Scientist: A tryptophan sits in a loop of the archaeal UPF0201 protein AUI97_03905, and an 89-residue minibinder is modelled against the surface around it.

The target sequence is: MSFLVHSETEVRPTEDPEKVKKAVTNILRGEVEVQRVDEWSGKVIIEGKNEPSLERFRMILQRDRIRAAARSVLRRSVEGNRIVFYLNKQAAYAGHISFSAPEGESPLGPIHVIVETEDPDRLIGWLAGQREERRGE

The starting binder is: MTAEERIIRLFAYFAHRSDEARRSGASPEEYRRLREQFVEEFRELAAQEGKSLAGIADFLQKKLEKMGNIEEERREAMAALIEDIRAAA

Co-folded model of the target and the binder:
């Protein structure tokens, strides 16, 4: 299955860039860059490809038994050939997935994730299973 | 960074943002919103470091009292933030 993962996460002035990087890499795999944005803030960027980039994400959904909830969020997050979602940064640092609104939940901001795929339904099924879709119709 | 270093850095960032707002002609309402945003950021920092807002306010008050050669408007803005942090405790 072919898809691309792009994620951006702000490093607020008081945050340790390595802790923000850890939060991101606990969930996503890929090429990671920590950028200085200005004197005060930075950004963690990760670029990943195909199943290896989301294998940890998929494992956590199974481990924590949140596949059905995640499937629902991911379906609502489809925008054409993109799945766009946000994760709570503190939960990710602890190795958990908690979906977030784009704004207004944490003063430190979310992990912003964009997955580009020609077949979002197939990808969501691989991430979170498909049986709930059949039963929830 | 230590807890104290994070607290000082956030305070310095507020002073920077307050200076920018003043140069841009910010209204009293805009200053209040800026302080409210920073109180919430200090609340998060306090939770992460196991500190109280009252303790942060006391720490920052002592730091501000030792600062020399700062513009009166900057000192006033920093003092107002400390009062808002303390009130939120």
């Amino acid at each position: 299955m072919s898809f691309l993962v792009h994620s951006e996460t702000e490093v607020r002035p008081t945050e340790d860039p390595e802790k923000v990087k850890k939060a991101v890499t606990n969930i996503l795999r890929g090429e990671v860059e920590v950028q200085r944005v200005d004197e005060w803030s930075g950004k963690v960027i990760i670029e990943g490809k195909n199943e290896p980039s989301l294998e940890r994400f998929r494992m956590i959904l199974q481990r924590d038994r949140i596949r059905a909830a995640a499937r629902s969020v991911l379906r609502r997050s489809v925008e054409g050939n993109r799945i766009v979602f946000y994760l709570n940064k503190q939960a990710a640092y602890a190795g958990h997935i908690s979906f977030s609104a784009p704004e207004g939940e944490s003063p430190l901001g979310p992990i912003h994730v964009i997955v580009e795929t020609e077949d979002p339904d197939r990808l969501i099924g691989w991430l979170a299973g498909q049986r709930e879709e059949r039963r929830g119709e | 960074m230590t807890a104290e270093e994070r607290i000082i850095r956030l305070f310095a960032y507020f002073a920077h943002r307050s200076d920018e707002a003043r140069r841009s002609g910010a209204s009293p309402e805009e200053y209040r919103r800026l302080r409210e945003q920073f109180v919430e950021e200090f609340r998060e920092l306090a939770a992460q470091e196991g500190k109280s807002l009252a303790g942060i306010a006391d720490f920052l008050q002592k730091k501000l009292e030792k600062m020399g050669n700062i513009e009166e408007e900057r000192r006033e803005a920093m003092a107002a933030l400390i009062e808002d942090i303390r009130a939120a405790a």

What is the evidence for each mutation's effect?

Colleague: The structures and all effects on binding come from computational prediction, with no bench measurement behind them. Each variant is made from, and compared with, the best design so far, the incumbent.

Scientist: In the binder's first helix, R6 hydrogen-bonds to the backbone of target T14, L10 rests on that threonine, and Y13 lies against target P13 and W40. What does R6Y/L10H/Y13F do?

Colleague: It is predicted to impair binding severely, leaving no reliable pose. Crowding rings around target T14 or removing the tyrosine hydroxyl could be responsible, but the effects cannot be separated.

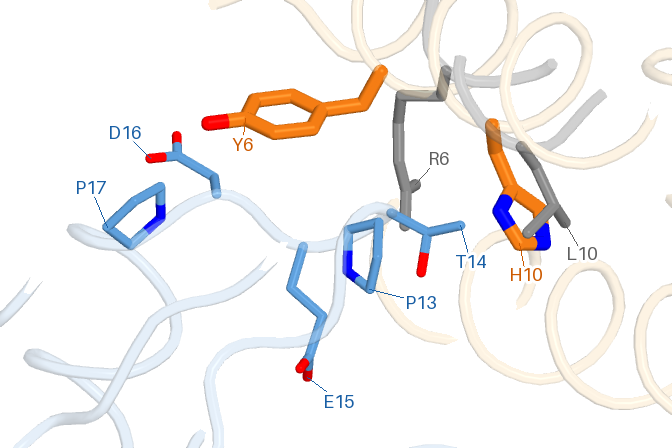
Binder mutations R6Y and L10H near target P13, T14 and E15, with old side chains gray, new ones orange and target residues blue. Throughout, dashed lines are the polar contacts of just the one model drawn; the description keeps to bonds found in a majority of the models.

Scientist: Binder E40, in the second helix, only grazes target P107. How does E40A fare?

Colleague: It is predicted to improve binding and becomes the incumbent. The alanine settles against target P107, probably because a methyl group suits the nonpolar proline ring better than a carboxylate does.

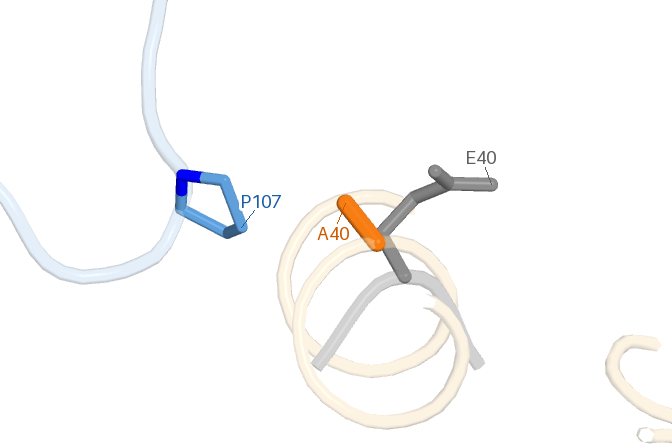
Binder mutation E40A beside target P107.

Scientist: Binder R9, in the first helix, hydrogen-bonds to the backbone of target P13, E39 and W40 and leans on the tryptophan. What about R9H?

Colleague: It is strongly disfavored by the calculation, which cannot place the binder with confidence. Histidine presumably lacks the reach and the spread of hydrogen-bond donors that let arginine span neighboring target loops.

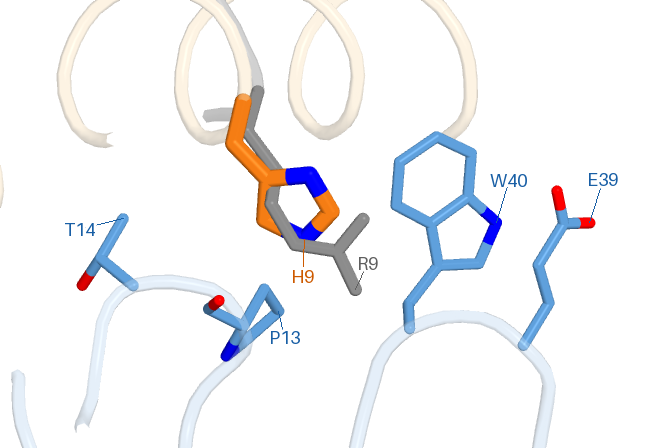
Binder mutation R9H among target P13, T14, E39 and W40.

Scientist: Take H16R/R23K/E41Y. Binder H16 touches target W40, binder R23 has no steady partner, and binder E41, in the second helix, forms a salt bridge with target R12 and touches target L108.

Colleague: This is a far poorer predicted binder, with no dependable pose. Losing the salt bridge is a plausible cause, though the change beside the tryptophan may contribute.

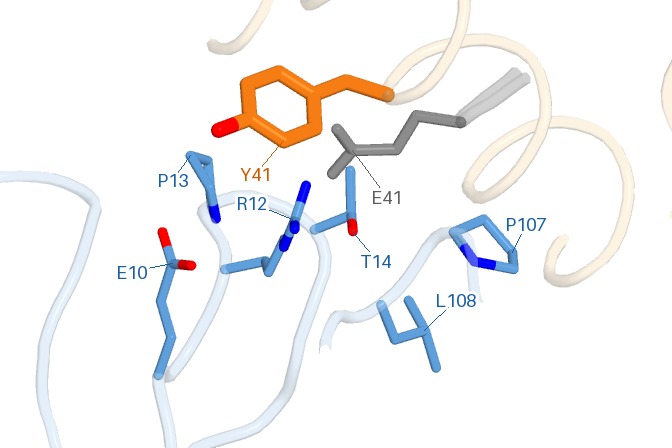
Binder mutation E41Y near target R12, T14 and L108.

Scientist: And M1E/H16I/E41G? It replaces the same histidine and glutamate, along with binder M1, which rests on target T14.

Colleague: It is predicted to be very harmful, and no convincing complex emerges. Glycine cannot pair with target R12 and tends to loosen helices, which may explain part of the loss.

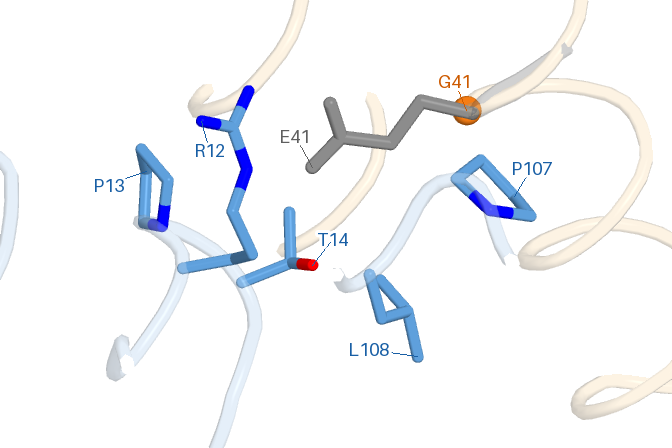
Binder mutation E41G, overlaid on the earlier design's pose, near target R12, T14 and L108.

Scientist: Binder R17, in the first helix, sits near the like charge of target R12, while binder Q37 and F42, in the second, make no lasting target contact. What comes of R17K/Q37R/F42Y?

Colleague: It is favored by the calculation, and these mutations join E40A in the incumbent. None of the new side chains holds a steady target contact. Less repulsion from target R12 is a possible reason, but no mutation is isolated here.

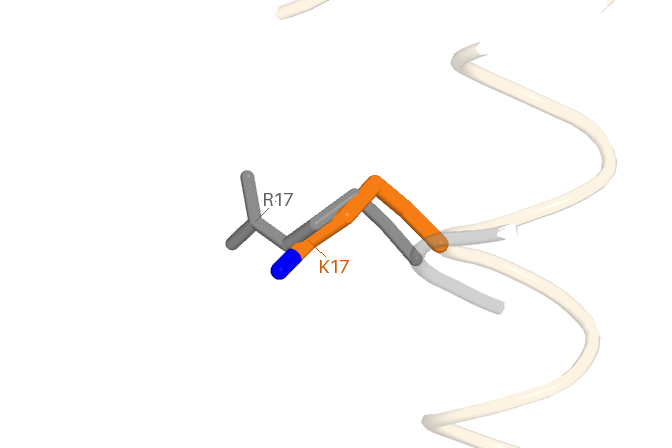
Binder mutation R17K, with no target residue close enough to draw.

Scientist: What about R9E/Y13Q/A40R? Binder R9 bonds to the target backbone, binder Y13 lies on target P13 and W40, and binder A40 meets target P107.

Colleague: It is predicted to impair binding greatly, and its placement is uncertain. Glutamate cannot donate arginine's hydrogen bonds, which fits the R9H result, although the other mutations may add to the damage.

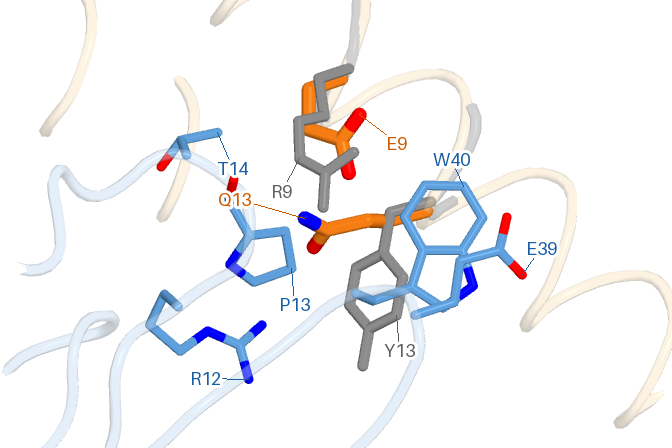
Binder mutations R9E and Y13Q, overlaid on the earlier design's pose, near target P13, E39 and W40.

Scientist: S18N/A40E/E41Y changes binder S18, which has no steady partner, plus the alanine on target P107 and the glutamate paired with target R12. How does it compare?

Colleague: The calculation strongly disfavors it and finds no trustworthy pose. The starting design forms a modelled interface despite its E40, so that reversal seems an incomplete explanation, and suspicion again falls on losing binder E41.

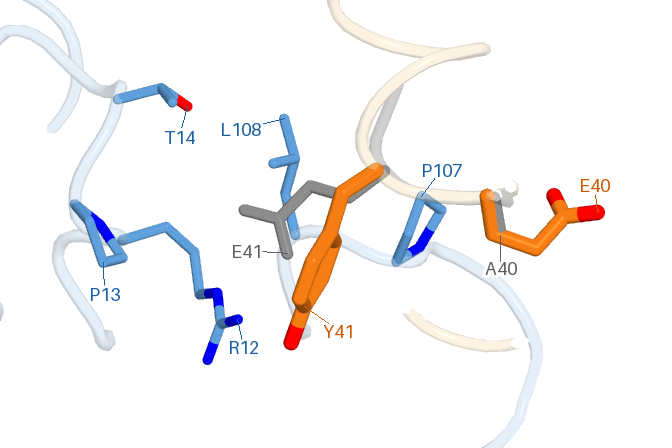
Binder mutations E41Y and A40E, overlaid on the earlier design's pose, near target R12, P107 and L108.

Scientist: Consider M1Q/E41M/E44L. Binder M1 touches target T14, binder E41 pairs with target R12, and binder E44, a helical turn along, hydrogen-bonds to target Q90 and touches target L108.

Colleague: It is a much poorer predicted binder, without a settled pose. Nonpolar side chains might suit the target leucine, but they cannot replace the glutamates' polar bonds, a likely cost.

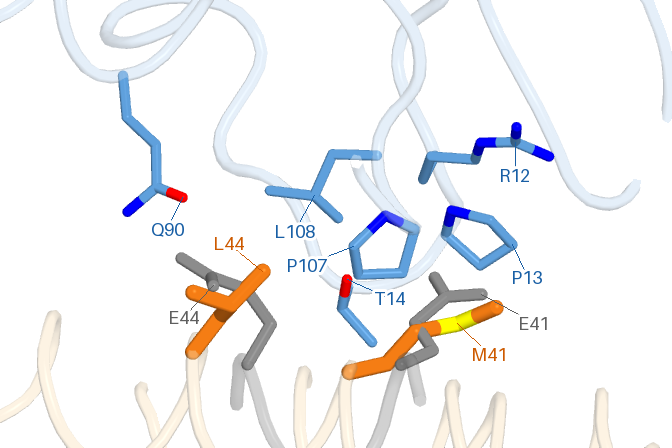
Binder mutations E44L and E41M near target R12, Q90 and L108.

Scientist: Binder N69 lies in a loop with no regular target contact. What does N69G do?

Colleague: It is predicted to be harmless but brings no clear gain, so the incumbent stays. The glycine does not engage the target either.

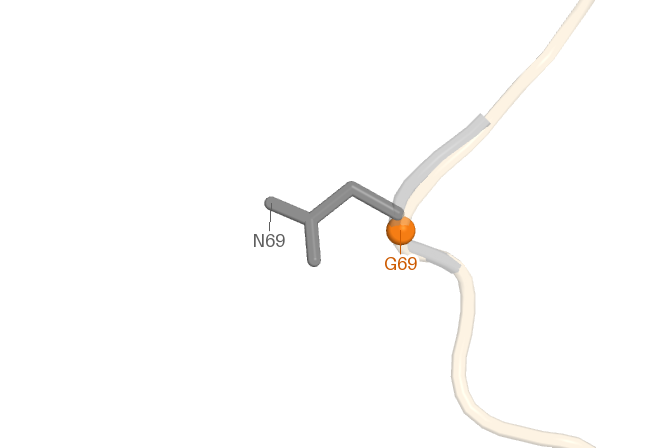
Binder mutation N69G, with no target residue within drawing range.

Scientist: And S24A, at a first-helix binder position that also lacks a target partner?

Colleague: Predicted binding is essentially unchanged, and the mutation is not kept. Alanine generally suits helices, but here it adds no contact.

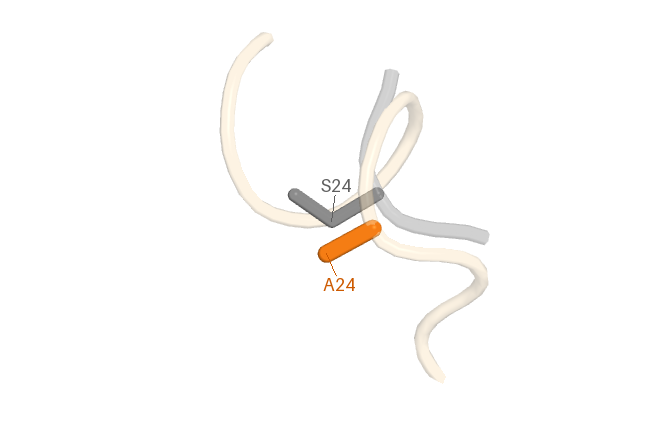
Binder mutation S24A, with no target residue near enough to show.

Scientist: R23K/F38V/N69G alters the binder's first helix, second helix and a loop. None of the old residues steadily touches the target. What happens?

Colleague: It is predicted to improve binding and becomes the incumbent. The new residues also lack steady contacts, but the interface shifts: binder R37 gains a salt bridge with target E10, binder R9 and L10 close onto target P13, and binder M1 leaves target T14. The helices may seat differently, though the contacts do not reveal why. N69G is neutral alone, and the credit stays with the combination.

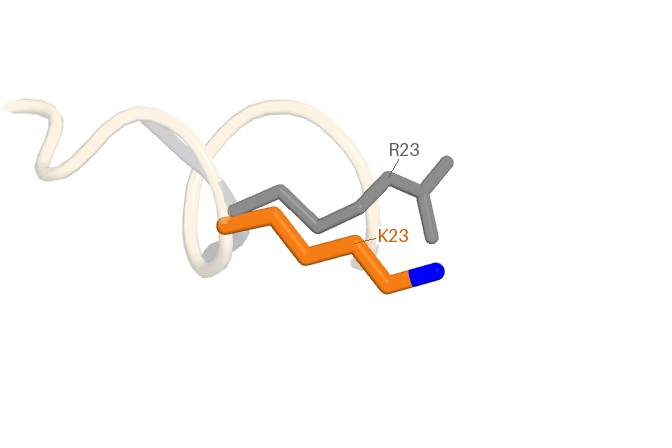
Binder mutation R23K, with the old binder overlaid on the new pose and no target residue close enough to draw.

Scientist: Binder A12, in the first helix, rests against target W40. What is the effect of A12G?

Colleague: It is about as good a predicted binder, so the incumbent keeps its alanine. Glycine only brushes the tryptophan, while binder L45 picks up contact with target T14, perhaps offsetting the loss.

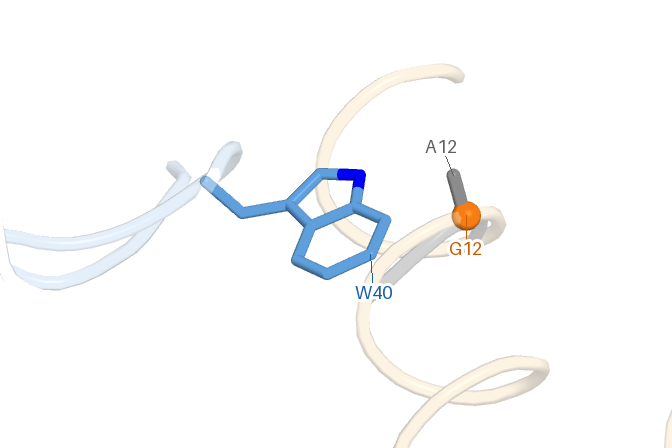
Binder mutation A12G beside target W40.

Scientist: Binder R37 now pairs with target E10, lies against target R12 and P107, and bonds to the proline's backbone. Binder E41 hydrogen-bonds to target T14 besides pairing with target R12, and binder V38 has no steady partner. What about R37K/V38F/E41Y?

Colleague: It is predicted to be very harmful, with no credible pose. Lysine keeps the charge but has less hydrogen-bonding capacity, and tyrosine loses the glutamate's charge, so this polar network may unravel.

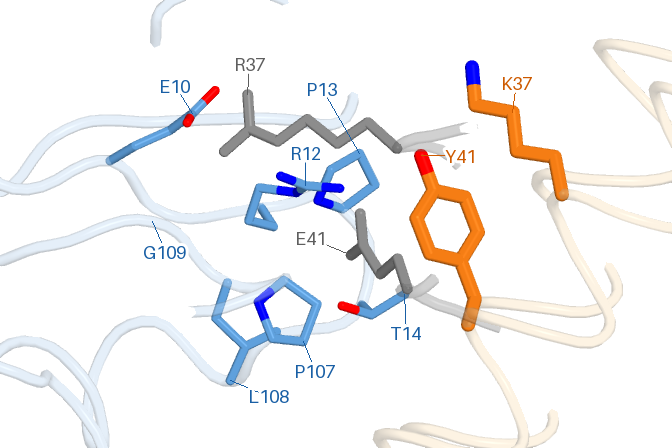
Binder mutations E41Y and R37K near target E10, R12, T14 and P107.

Scientist: R6K/R9S/E41Q keeps each side chain polar. Binder R6 rests on target T14, binder R9 spans the target loops, and binder E41 holds target R12 and T14. What is the result?

Colleague: It is heavily disfavored by the calculation, and the pose is unresolved. Serine is probably too short to stand in for arginine, and glutamine cannot form a salt bridge. Their shares of the loss, and that of R6K, are unknown.

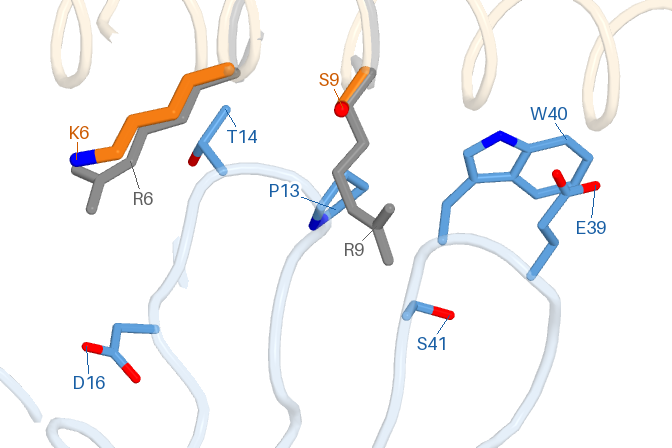
Binder mutations R9S and R6K, overlaid on the earlier design's pose, near target P13, T14, E39 and W40.

Scientist: How does A40M do, where the binder's alanine meets target P107?

Colleague: It is predicted to impair binding. Methionine still touches the proline, but neighboring binder E41 now does too, losing its packing against target R12 and its hydrogen bonds to target T14. The added bulk seems to disturb that glutamate's fit.

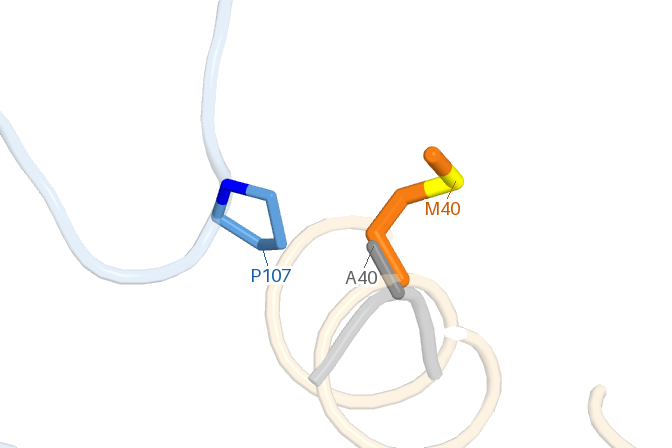
Binder mutation A40M beside target P107.

Scientist: And A40R, replacing the same alanine on target P107?

Colleague: It too is a poorer predicted binder than the incumbent. Arginine keeps the proline contact, and binder E41 undergoes the same changes. Since glutamate, methionine and arginine all trail alanine, size probably matters more than charge here.

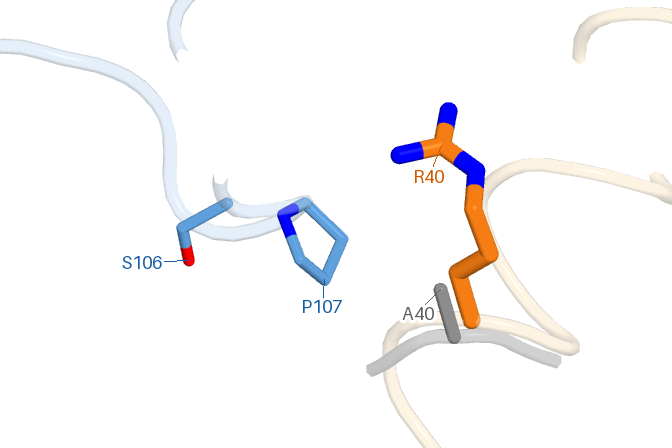
Binder mutation A40R beside target S106 and P107.

Scientist: What about R9P/R37M/E44M? The old binder residues bond to the target's loop backbone, E10 and Q90, respectively.

Colleague: It is predicted to impair binding severely. Binder P9 only skims target P13 and W40, and binder M37 scarcely reaches target P107. Binder M44 lies against target Q90, P107 and L108 without the hydrogen bond. Nonpolar contact apparently fails to repay the lost polar bonds, and proline may also distort the first helix.

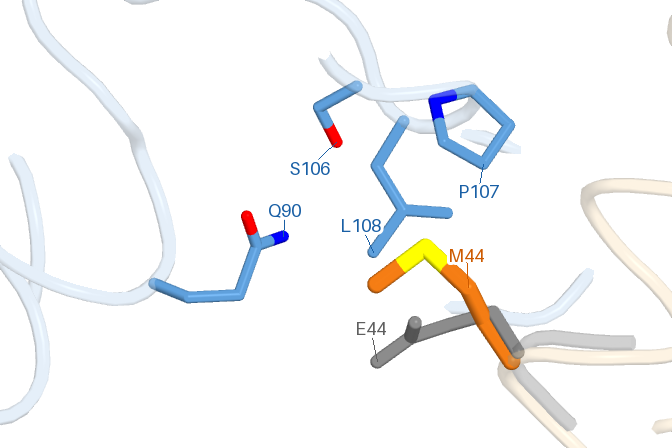
Binder mutation E44M near target Q90, P107 and L108.

Scientist: Which design comes out best overall?

Colleague: The incumbent carrying R17K/R23K/Q37R/F38V/E40A/F42Y/N69G is a far better predicted binder than the start, with a confidently modelled interface.

Its sequence is: MTAEERIIRLFAYFAHKSDEARKSGASPEEYRRLRERVVAEYRELAAQEGKSLAGIADFLQKKLEKMGGIEEERREAMAALIEDIRAAA

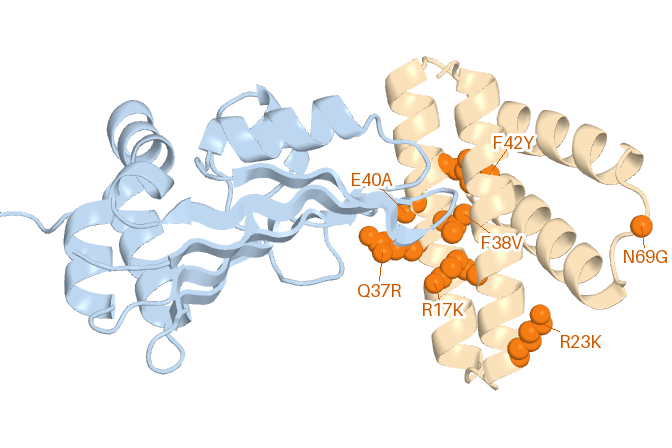
The whole final complex, with the target pale blue, the binder pale orange and side chains that differ from the start as orange spheres.

Scientist: What does this target want from a binder?

Colleague: On the binder's first helix, the predictions favor arginine at position 9, bonding to the backbone of target P13, E39 and W40. Around it, binder R6 and L10 cover target T14, and the rings of binder Y13 and H16 meet target W40, though none of these is tested alone. Binder position 12 accepts alanine or glycine.

On the second helix, they favor a small alanine at 40 against target P107 and glutamate at 41 for target R12 and T14. Arginine at 37 pairs with target E10, and glutamate at 44 bonds to target Q90. Every variant lacking binder E41 is predicted to bind far worse, although each carries other mutations too.

The predictions argue against replacing binder R9, adding bulk at binder position 40, or trading the charged side chains for nonpolar ones. They also suggest that residues without target contacts can help together, possibly by changing how the helices sit.